# Mutating a minibinder against an anti-sigma factor antagonist

The target was an anti-sigma factor antagonist from Acidobacteriota.

Target sequence: MPLLADRKRVDKPEIDIVDTENGALVSLKGRVDIDSSPAVRDQLIALLHAPHPSTVSIDLSGVTHIDSSGVATLIEALKIARNCKTELRLQGLHDRLHRLFEATGILSLFNDGIRR

Starting binder sequence: SAMEVIVDFLSDALEREFGEQARRDPASLRTAAGTERLRQRLLRKYVPRGLEELRRKGASGEMSEAEARRLLAELINIFFPHYLIQALRRMAQ

Predicted structure:
């Protein structure tokens, strides 16, 4: 049982990727946790290796729960994006995620800022 | 920045360590006792080495040693389940 919150059993997380002129918008919905983050990771890596990406934005506003595995997945995506010269941005960061990112200091890893 | 140094160092180290553990003692990755022993070993090994890496990269002045130790431990614990599940997935293939 999760420690402090009711479990939300959404089926699989929904990952919606919309191509843009110079990159992509990735919308995540549902849980990004130890069970779902491997699939999210695989999709993000494939996207970052696609031709001609210059900006990838990840919209977290639909995320209902994220744990340390989900956070680690986002950090890994950022590391890969730097290697590919792709700007990775986060948006839709609600208060709980913002506090987690701030407490660990990882907000600084996302140079163009994190938007709520 | 110091955070970039720490993240790069720990992610590379933990990926390597889980790969080695999966080869050396795969059963330990499937038990609470085995994973707790590994977690403690990684903390003992990589908190001090993370501090050394900060000095080597010229980033040690960006935060106090106490702050750096705390962040290193926290990031190891954040990365631990991520690399554990990756190792378990590879073992199942």
């Amino acid at each position: 049982m999760p420690l402090l919150a009711d479990r939300k059993r959404v089926d699989k997380p929904e990952i919606d990727i919309v191509d843009t002129e110079n990159g992509a918008l990735v919308s995540l919905k549902g849980r990004v946790d130890i069970d779902s983050s491997p699939a999210v990771r695989d999709q993000l890596i494939a996207l970052l290796h696609a031709p001609h990406p210059s900006t990838v934005s990840i919209d977290l506003s639909g995320v209902t729960h994220i744990d340390s595995s989900g956070v680690a997945t986002l950090i890994e995506a950022l590391k890969i994006a730097r290697n590919c010269k792709t700007e990775l941005r986060l948006q839709g960061l609600h208060d709980r995620l913002h506090r987690l990112f701030e407490a660990t200091g990882i907000l600084s890893l996302f140079n163009d800022g994190i938007r709520r | 920045s110091a955070m970039e140094v720490i993240v790069d160092f720990l992610s590379d180290a933990l990926e390597r360590e889980f790969g080695e553990q999966a080869r050396r003692d795969p059963a330990s990755l499937r038990t609470a006792a085995g994973t707790e022993r590994l977690r403690q070993r990684l903390l003992r090994k990589y908190v001090p080495r993370g501090l050394e890496e900060l000095r080597r990269k010229g980033a040690s002045g960006e935060m106090s040693e106490a702050e750096a130790r705390r962040l290193l431990a926290e990031l190891i614990n954040i990365f631990f389940p991520h690399y554990l599940i990756q190792a378990l997935r590879r073992m199942a293939q």

All structures and changes in binding described here were computed predictions, not laboratory measurements.

Trial 1. Binding was examined for the Ser11Trp variant, and the predicted result was a gain over the start. Ser11, in the binder's first helix, had hydrogen-bonded to the target's Lys79; tryptophan instead lay against both Lys79 and nearby Glu76. The salt bridge to Lys79 passed from binder Asp12 to Asp8, and binder Val7 met target Leu109. The broad ring probably helped by covering more surface. This variant became the working design.

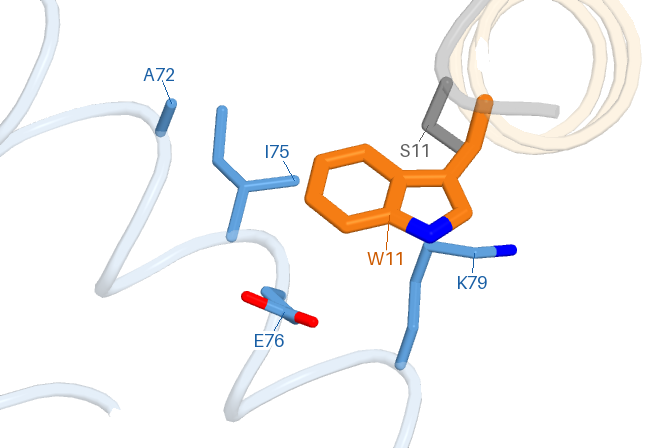
Ser11Trp, with the old side chain gray, the new one orange, and target Ala72, Ile75, Glu76 and Lys79 blue. The close-ups each come from a single predicted structure, whose polar contacts are dashed; some don't hold up in repeat predictions, and the text doesn't count them.

Trial 2. Next came Val7Leu with Pro81Val, and predicted affinity worsened. Leu7 kept the contact with target Leu109 and also reached target Ile75. In the binder's fourth helix, Val81 rested on target Ile34, which proline had only grazed. These added contacts did not explain the loss.

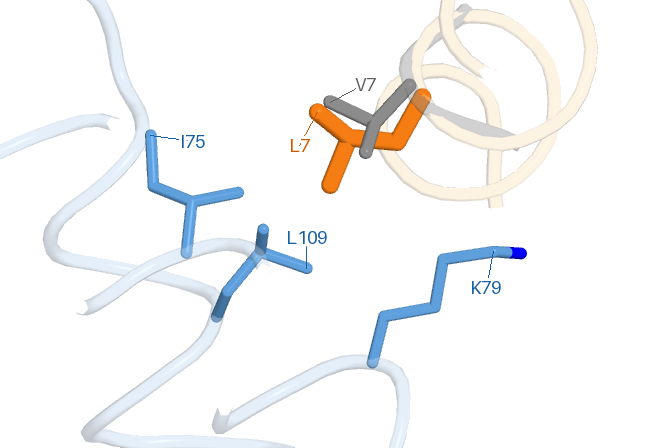
Val7Leu beside target Ile75, Lys79 and Leu109.

Trial 3. Glu4Lys and Arg89Leu, applied to the working design, yielded a much looser binder in the prediction. Glu4, in the first helix, had formed a salt bridge with target Arg82; lysine put two positive charges together. In the fourth helix, Leu89 kept arginine's contact with target Pro38 but lost its bridge to target Asp42. Either broken pair could have mattered.

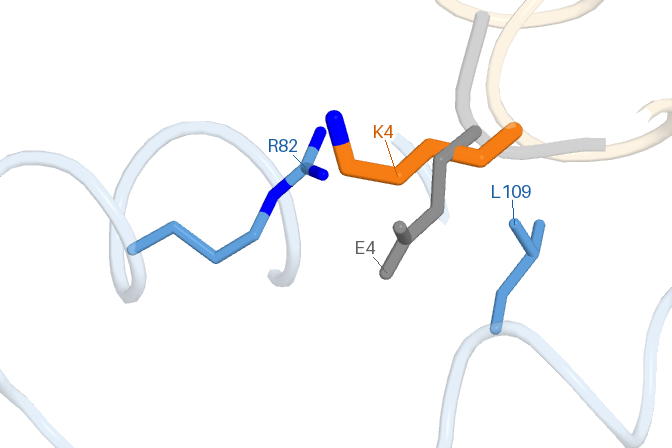
Glu4Lys beside target Arg82 and Leu109.

Trial 4. What Trp11Asn and Arg89Met did to modelled binding was weaken it greatly. The binder could not be placed reliably, so its new contacts were unknown. The likely costs were the ring that had covered target Glu76 and Lys79 and the charge that had paired with target Asp42.

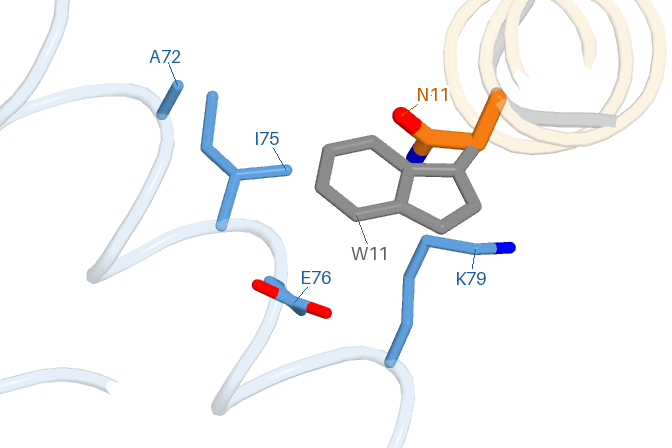
Trp11Asn, laid onto the earlier pose, near target Glu76 and Lys79.

Trial 5. According to the model, Leu75His likely diminished binding. Leu75, in the binder's fourth helix, had made no consistent contact, whereas histidine hydrogen-bonded to the backbone of target Thr104. Binder Ile78 and His82 also gained contacts, with target Ala72 and Arg41 respectively. Nothing in these gains accounted for the decline.

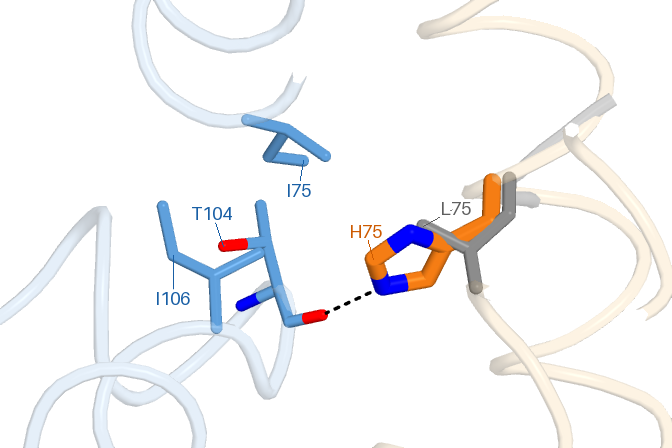
Leu75His among target Ile75, Thr104 and Ile106.

Trial 6. Relative to the working design, His82Asp with Ile85Leu sharply reduced predicted binding. In the fourth helix, His82 had touched target Ala72 and hydrogen-bonded to target Glu76, while Ile85 had leaned on target Ile34. No dependable pose emerged. Aspartate might have repelled Glu76, but its effect could not be separated from leucine's.

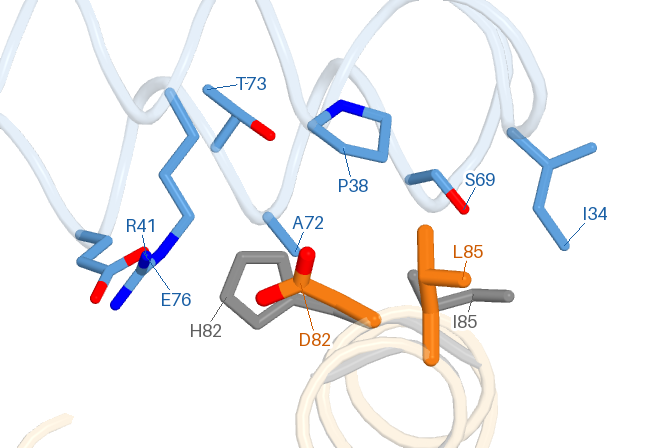
His82Asp and Ile85Leu, laid onto the earlier pose, near target Ile34, Ala72 and Glu76.

Trial 7. When Glu74Ile was examined, the computed result was roughly parity with the working design. Both side chains at this fourth-helix position only brushed target Thr104, which suggested that the charge mattered little there. Binder Ile78 picked up a contact with target Ala72, but the mutation was not kept.

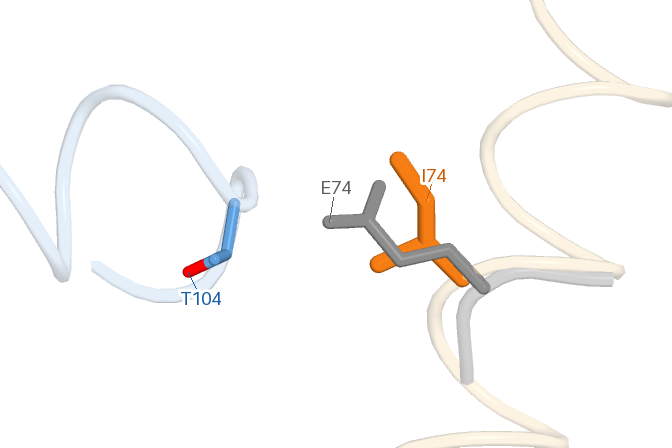
Glu74Ile beside target Thr104.

Trial 8. His82Arg and Ile85Asn were tried together, and predicted affinity fell steeply, leaving the binder's placement uncertain. Arginine might in principle have paired with target Glu76, but it was perhaps too long for histidine's place beside target Ala72. Asparagine, meanwhile, took away the hydrophobic partner of target Ile34.

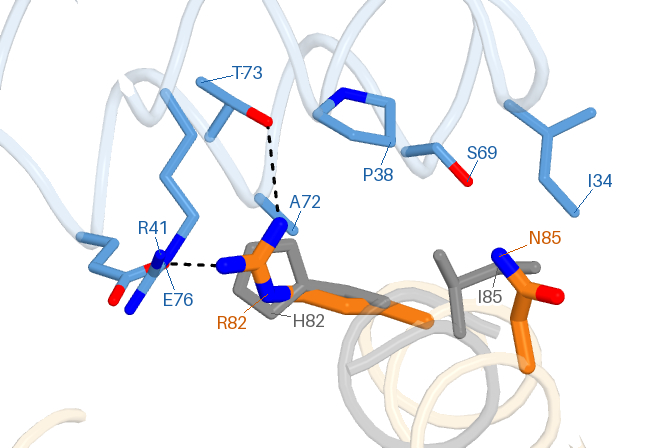
His82Arg and Ile85Asn near target Ile34, Pro38, Ala72 and Glu76.

Trial 9. Ile78Gln with His82Met yielded a binder expected to be far looser, with no trustworthy pose. Binder Ile78 had nestled against target Ser68 and Val71, where a polar amide was plausibly a poor substitute. Methionine could not reproduce histidine's hydrogen bond to target Glu76. Each replacement of His82 had now fared badly, though always alongside another mutation.

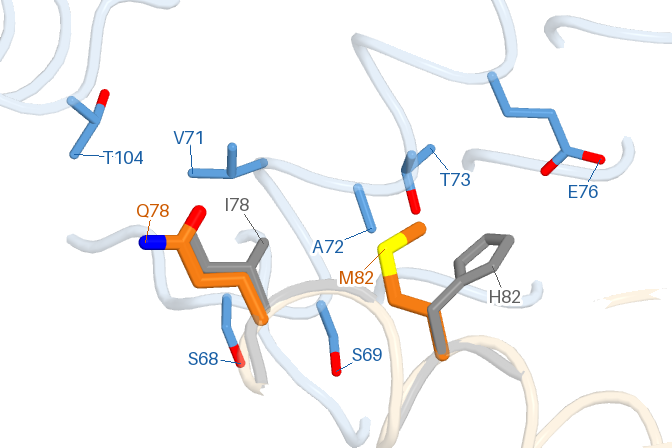
Ile78Gln and His82Met, laid onto the earlier pose, near target Ser68, Val71, Ala72 and Glu76.

Trial 10. The effect of Glu4Met and Asp8Val was to weaken computed binding severely. These two first-helix acids had formed salt bridges with the target's Arg82 and Lys79 respectively. The variant had no reliable pose to inspect, but neutral replacements would have left both positive charges without those partners.

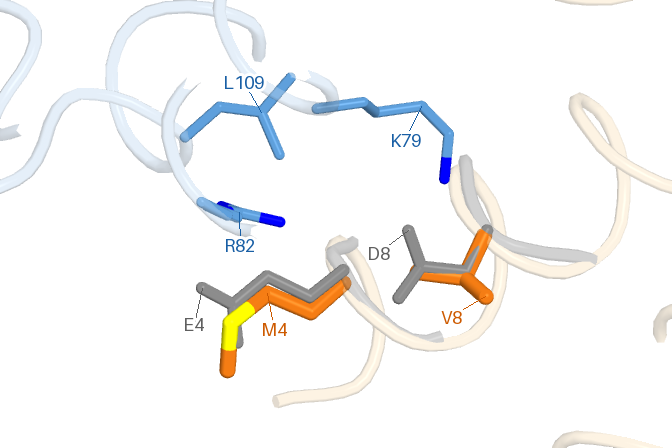
Glu4Met and Asp8Val, laid onto the earlier pose, near target Lys79, Arg82 and Leu109.

Trial 11. From what the model said, Pro81Val with Arg89His likely diminished binding. Val81, much like proline, only skimmed target Ser68 and Ser69. His89 held neither of arginine's contacts with target Pro38 and Asp42, and binder Gln86 lost its hydrogen bond to target Arg41. The end of the fourth helix seemed less firmly anchored.

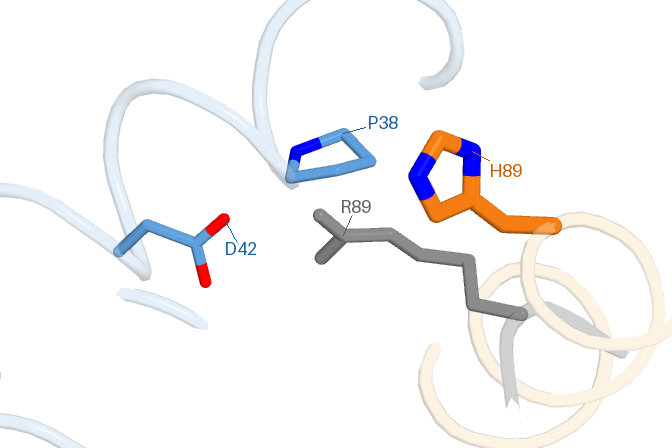
Arg89His beside target Pro38 and Asp42.

Trial 12. What Glu4Gln with Glu74Asp did to predicted binding, relative to the working design, was reduce it greatly, and the pose became uncertain. Glutamine kept the size of Glu4 but not the charge that had attracted target Arg82. Binder position 74, at the edge of target Thr104, had tolerated isoleucine, so suspicion fell on Glu4Gln, although this pair could not establish that.

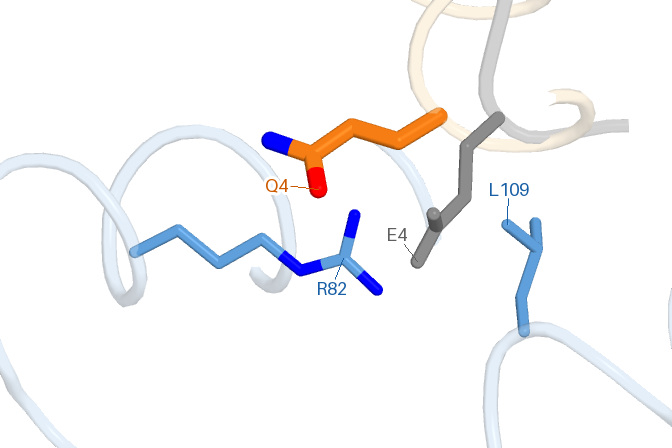
Glu4Gln beside target Arg82 and Leu109.

Trial 13. Binding was examined for Arg89His alone, and the predicted result was a large loss. Histidine still touched target Pro38, but the salt bridge to target Asp42 disappeared. Binder Gln86 lost its hydrogen bond to target Arg41, binder Arg90 came near that same positive residue, and binder Ile78 left target Val71. Arginine's reach and charge therefore appeared important. The contacts did not settle why the loss had been milder alongside Pro81Val.

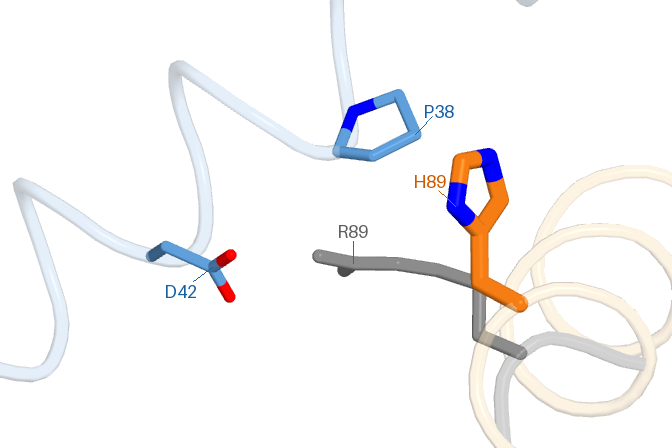
Arg89His with target Pro38 and Asp42.

Trial 14. Then came Glu4Arg with Trp11Ser, and modelled affinity worsened greatly. Arg4 faced target Arg82 with a like charge in place of a salt bridge. Ser11 gave up the ring's packing and recovered its hydrogen bond to target Lys79, whose salt bridge returned from binder Asp8 to Asp12. Repulsion probably compounded the undoing of the first trial's gain.

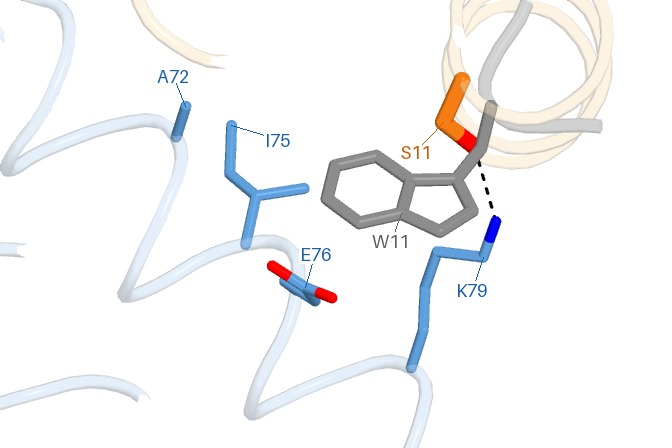
Trp11Ser near target Ala72, Ile75, Glu76 and Lys79.

Trial 15. Met3Ile and Tyr83Phe yielded a binder predicted to be tighter. Ile3, in the first helix, kept methionine's contacts with target Gly105 and Leu109 but not Ile106. Position 83, in the fourth helix, made no lasting target contact before or after, while binder Trp11 gained one with target Ala72. The helices may have settled better, but neither mutation could be credited alone. Both joined the working design.

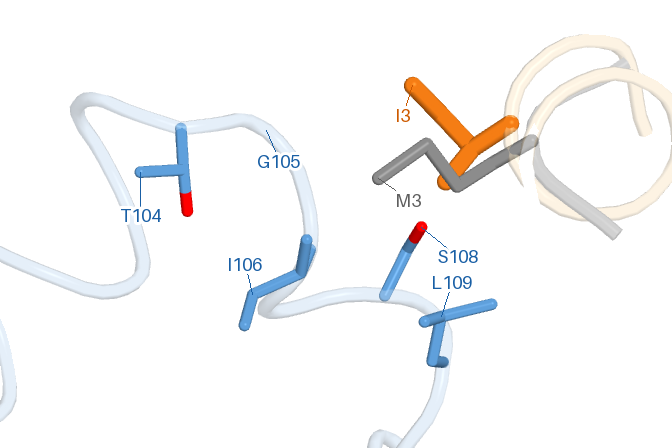
Met3Ile near target Gly105, Ile106 and Leu109.

Trial 16. What Thr35Ala did to predicted binding was leave it essentially as it was. Neither residue at this site in the binder's third helix engaged the target steadily, which fitted the outcome. Threonine stayed.

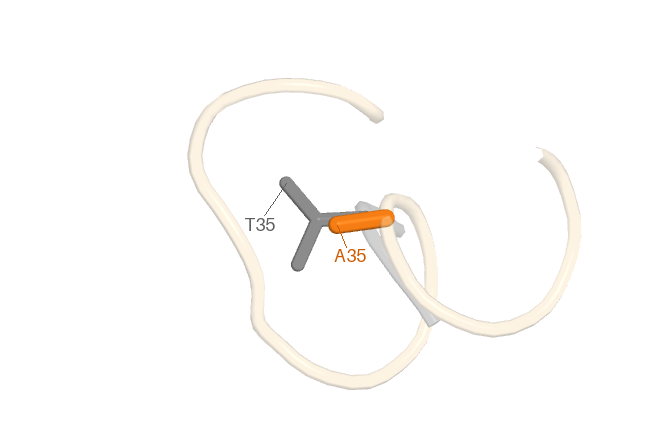
Thr35Ala, with no target residue close enough to be drawn.

Trial 17. By the model's account, Leu75His with Phe79Leu likely enhanced binding, and both were kept. Where leucine had lacked a steady contact, binder His75 hydrogen-bonded to the backbone of target Thr104 and lay against target Ile106. Binder Phe79 had pressed on target Ile75, whereas Leu79 merely grazed target Ala72. Binder Leu71 reached Thr104, while binder Val7 and Trp11 let go of target Leu109 and Ala72 respectively. Since Leu75His alone had hurt, the smaller neighbor may have made room for histidine, though Met3Ile and Tyr83Phe had also arrived in between.

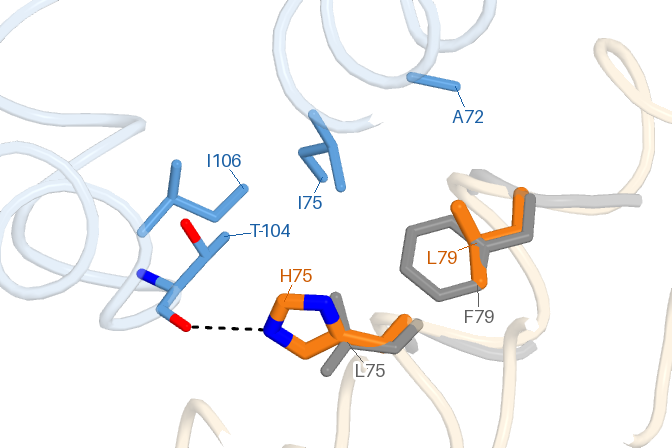
Leu75His and Phe79Leu among target Ala72, Ile75, Thr104 and Ile106.

The best design carried Met3Ile, Ser11Trp, Leu75His, Phe79Leu and Tyr83Phe. It was predicted to bind far better than the start, with a confidently modelled interface.

Final binder sequence: SAIEVIVDFLWDALEREFGEQARRDPASLRTAAGTERLRQRLLRKYVPRGLEELRRKGASGEMSEAEARRLLAEHINILFPHFLIQALRRMAQ

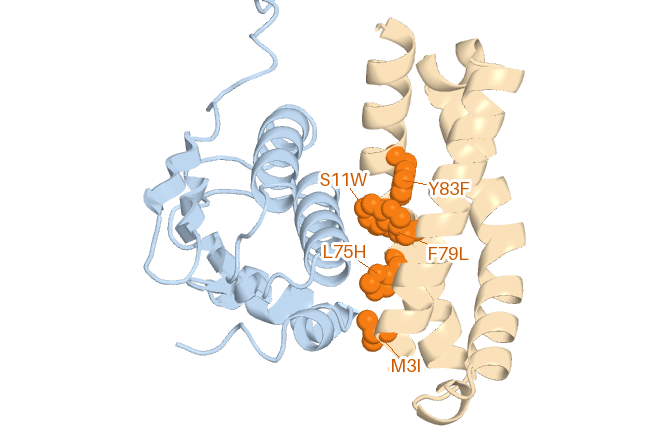
The final complex, with the target pale blue, the binder pale orange, and side chains that differ from the start as orange spheres.

So what did this target want? On the binder's first helix, the predictions favored acids at positions 4 and 8, facing target Arg82 and Lys79, a large aromatic at 11 over target Ile75, Glu76 and Lys79, and a hydrophobic residue at 3 against target Gly105 and Leu109.

On the fourth helix, they favored arginine at 89 for target Asp42, histidine at 82 for target Glu76, and hydrophobic isoleucine at 78 for target Val71, with the unmutated Gln86 bonding to target Arg41. Histidine at 75, reaching the backbone of target Thr104, was favored only in the design with leucine at 79. Of these preferences, only those for Trp11 and Arg89 were isolated by single mutations.

The predictions went against variants that neutralized or reversed the salt-bridging charges, shrank Trp11, replaced His82 along with a nearby isoleucine, or exchanged Pro81 for valine. Extra contacts alone were no assurance of better predicted binding.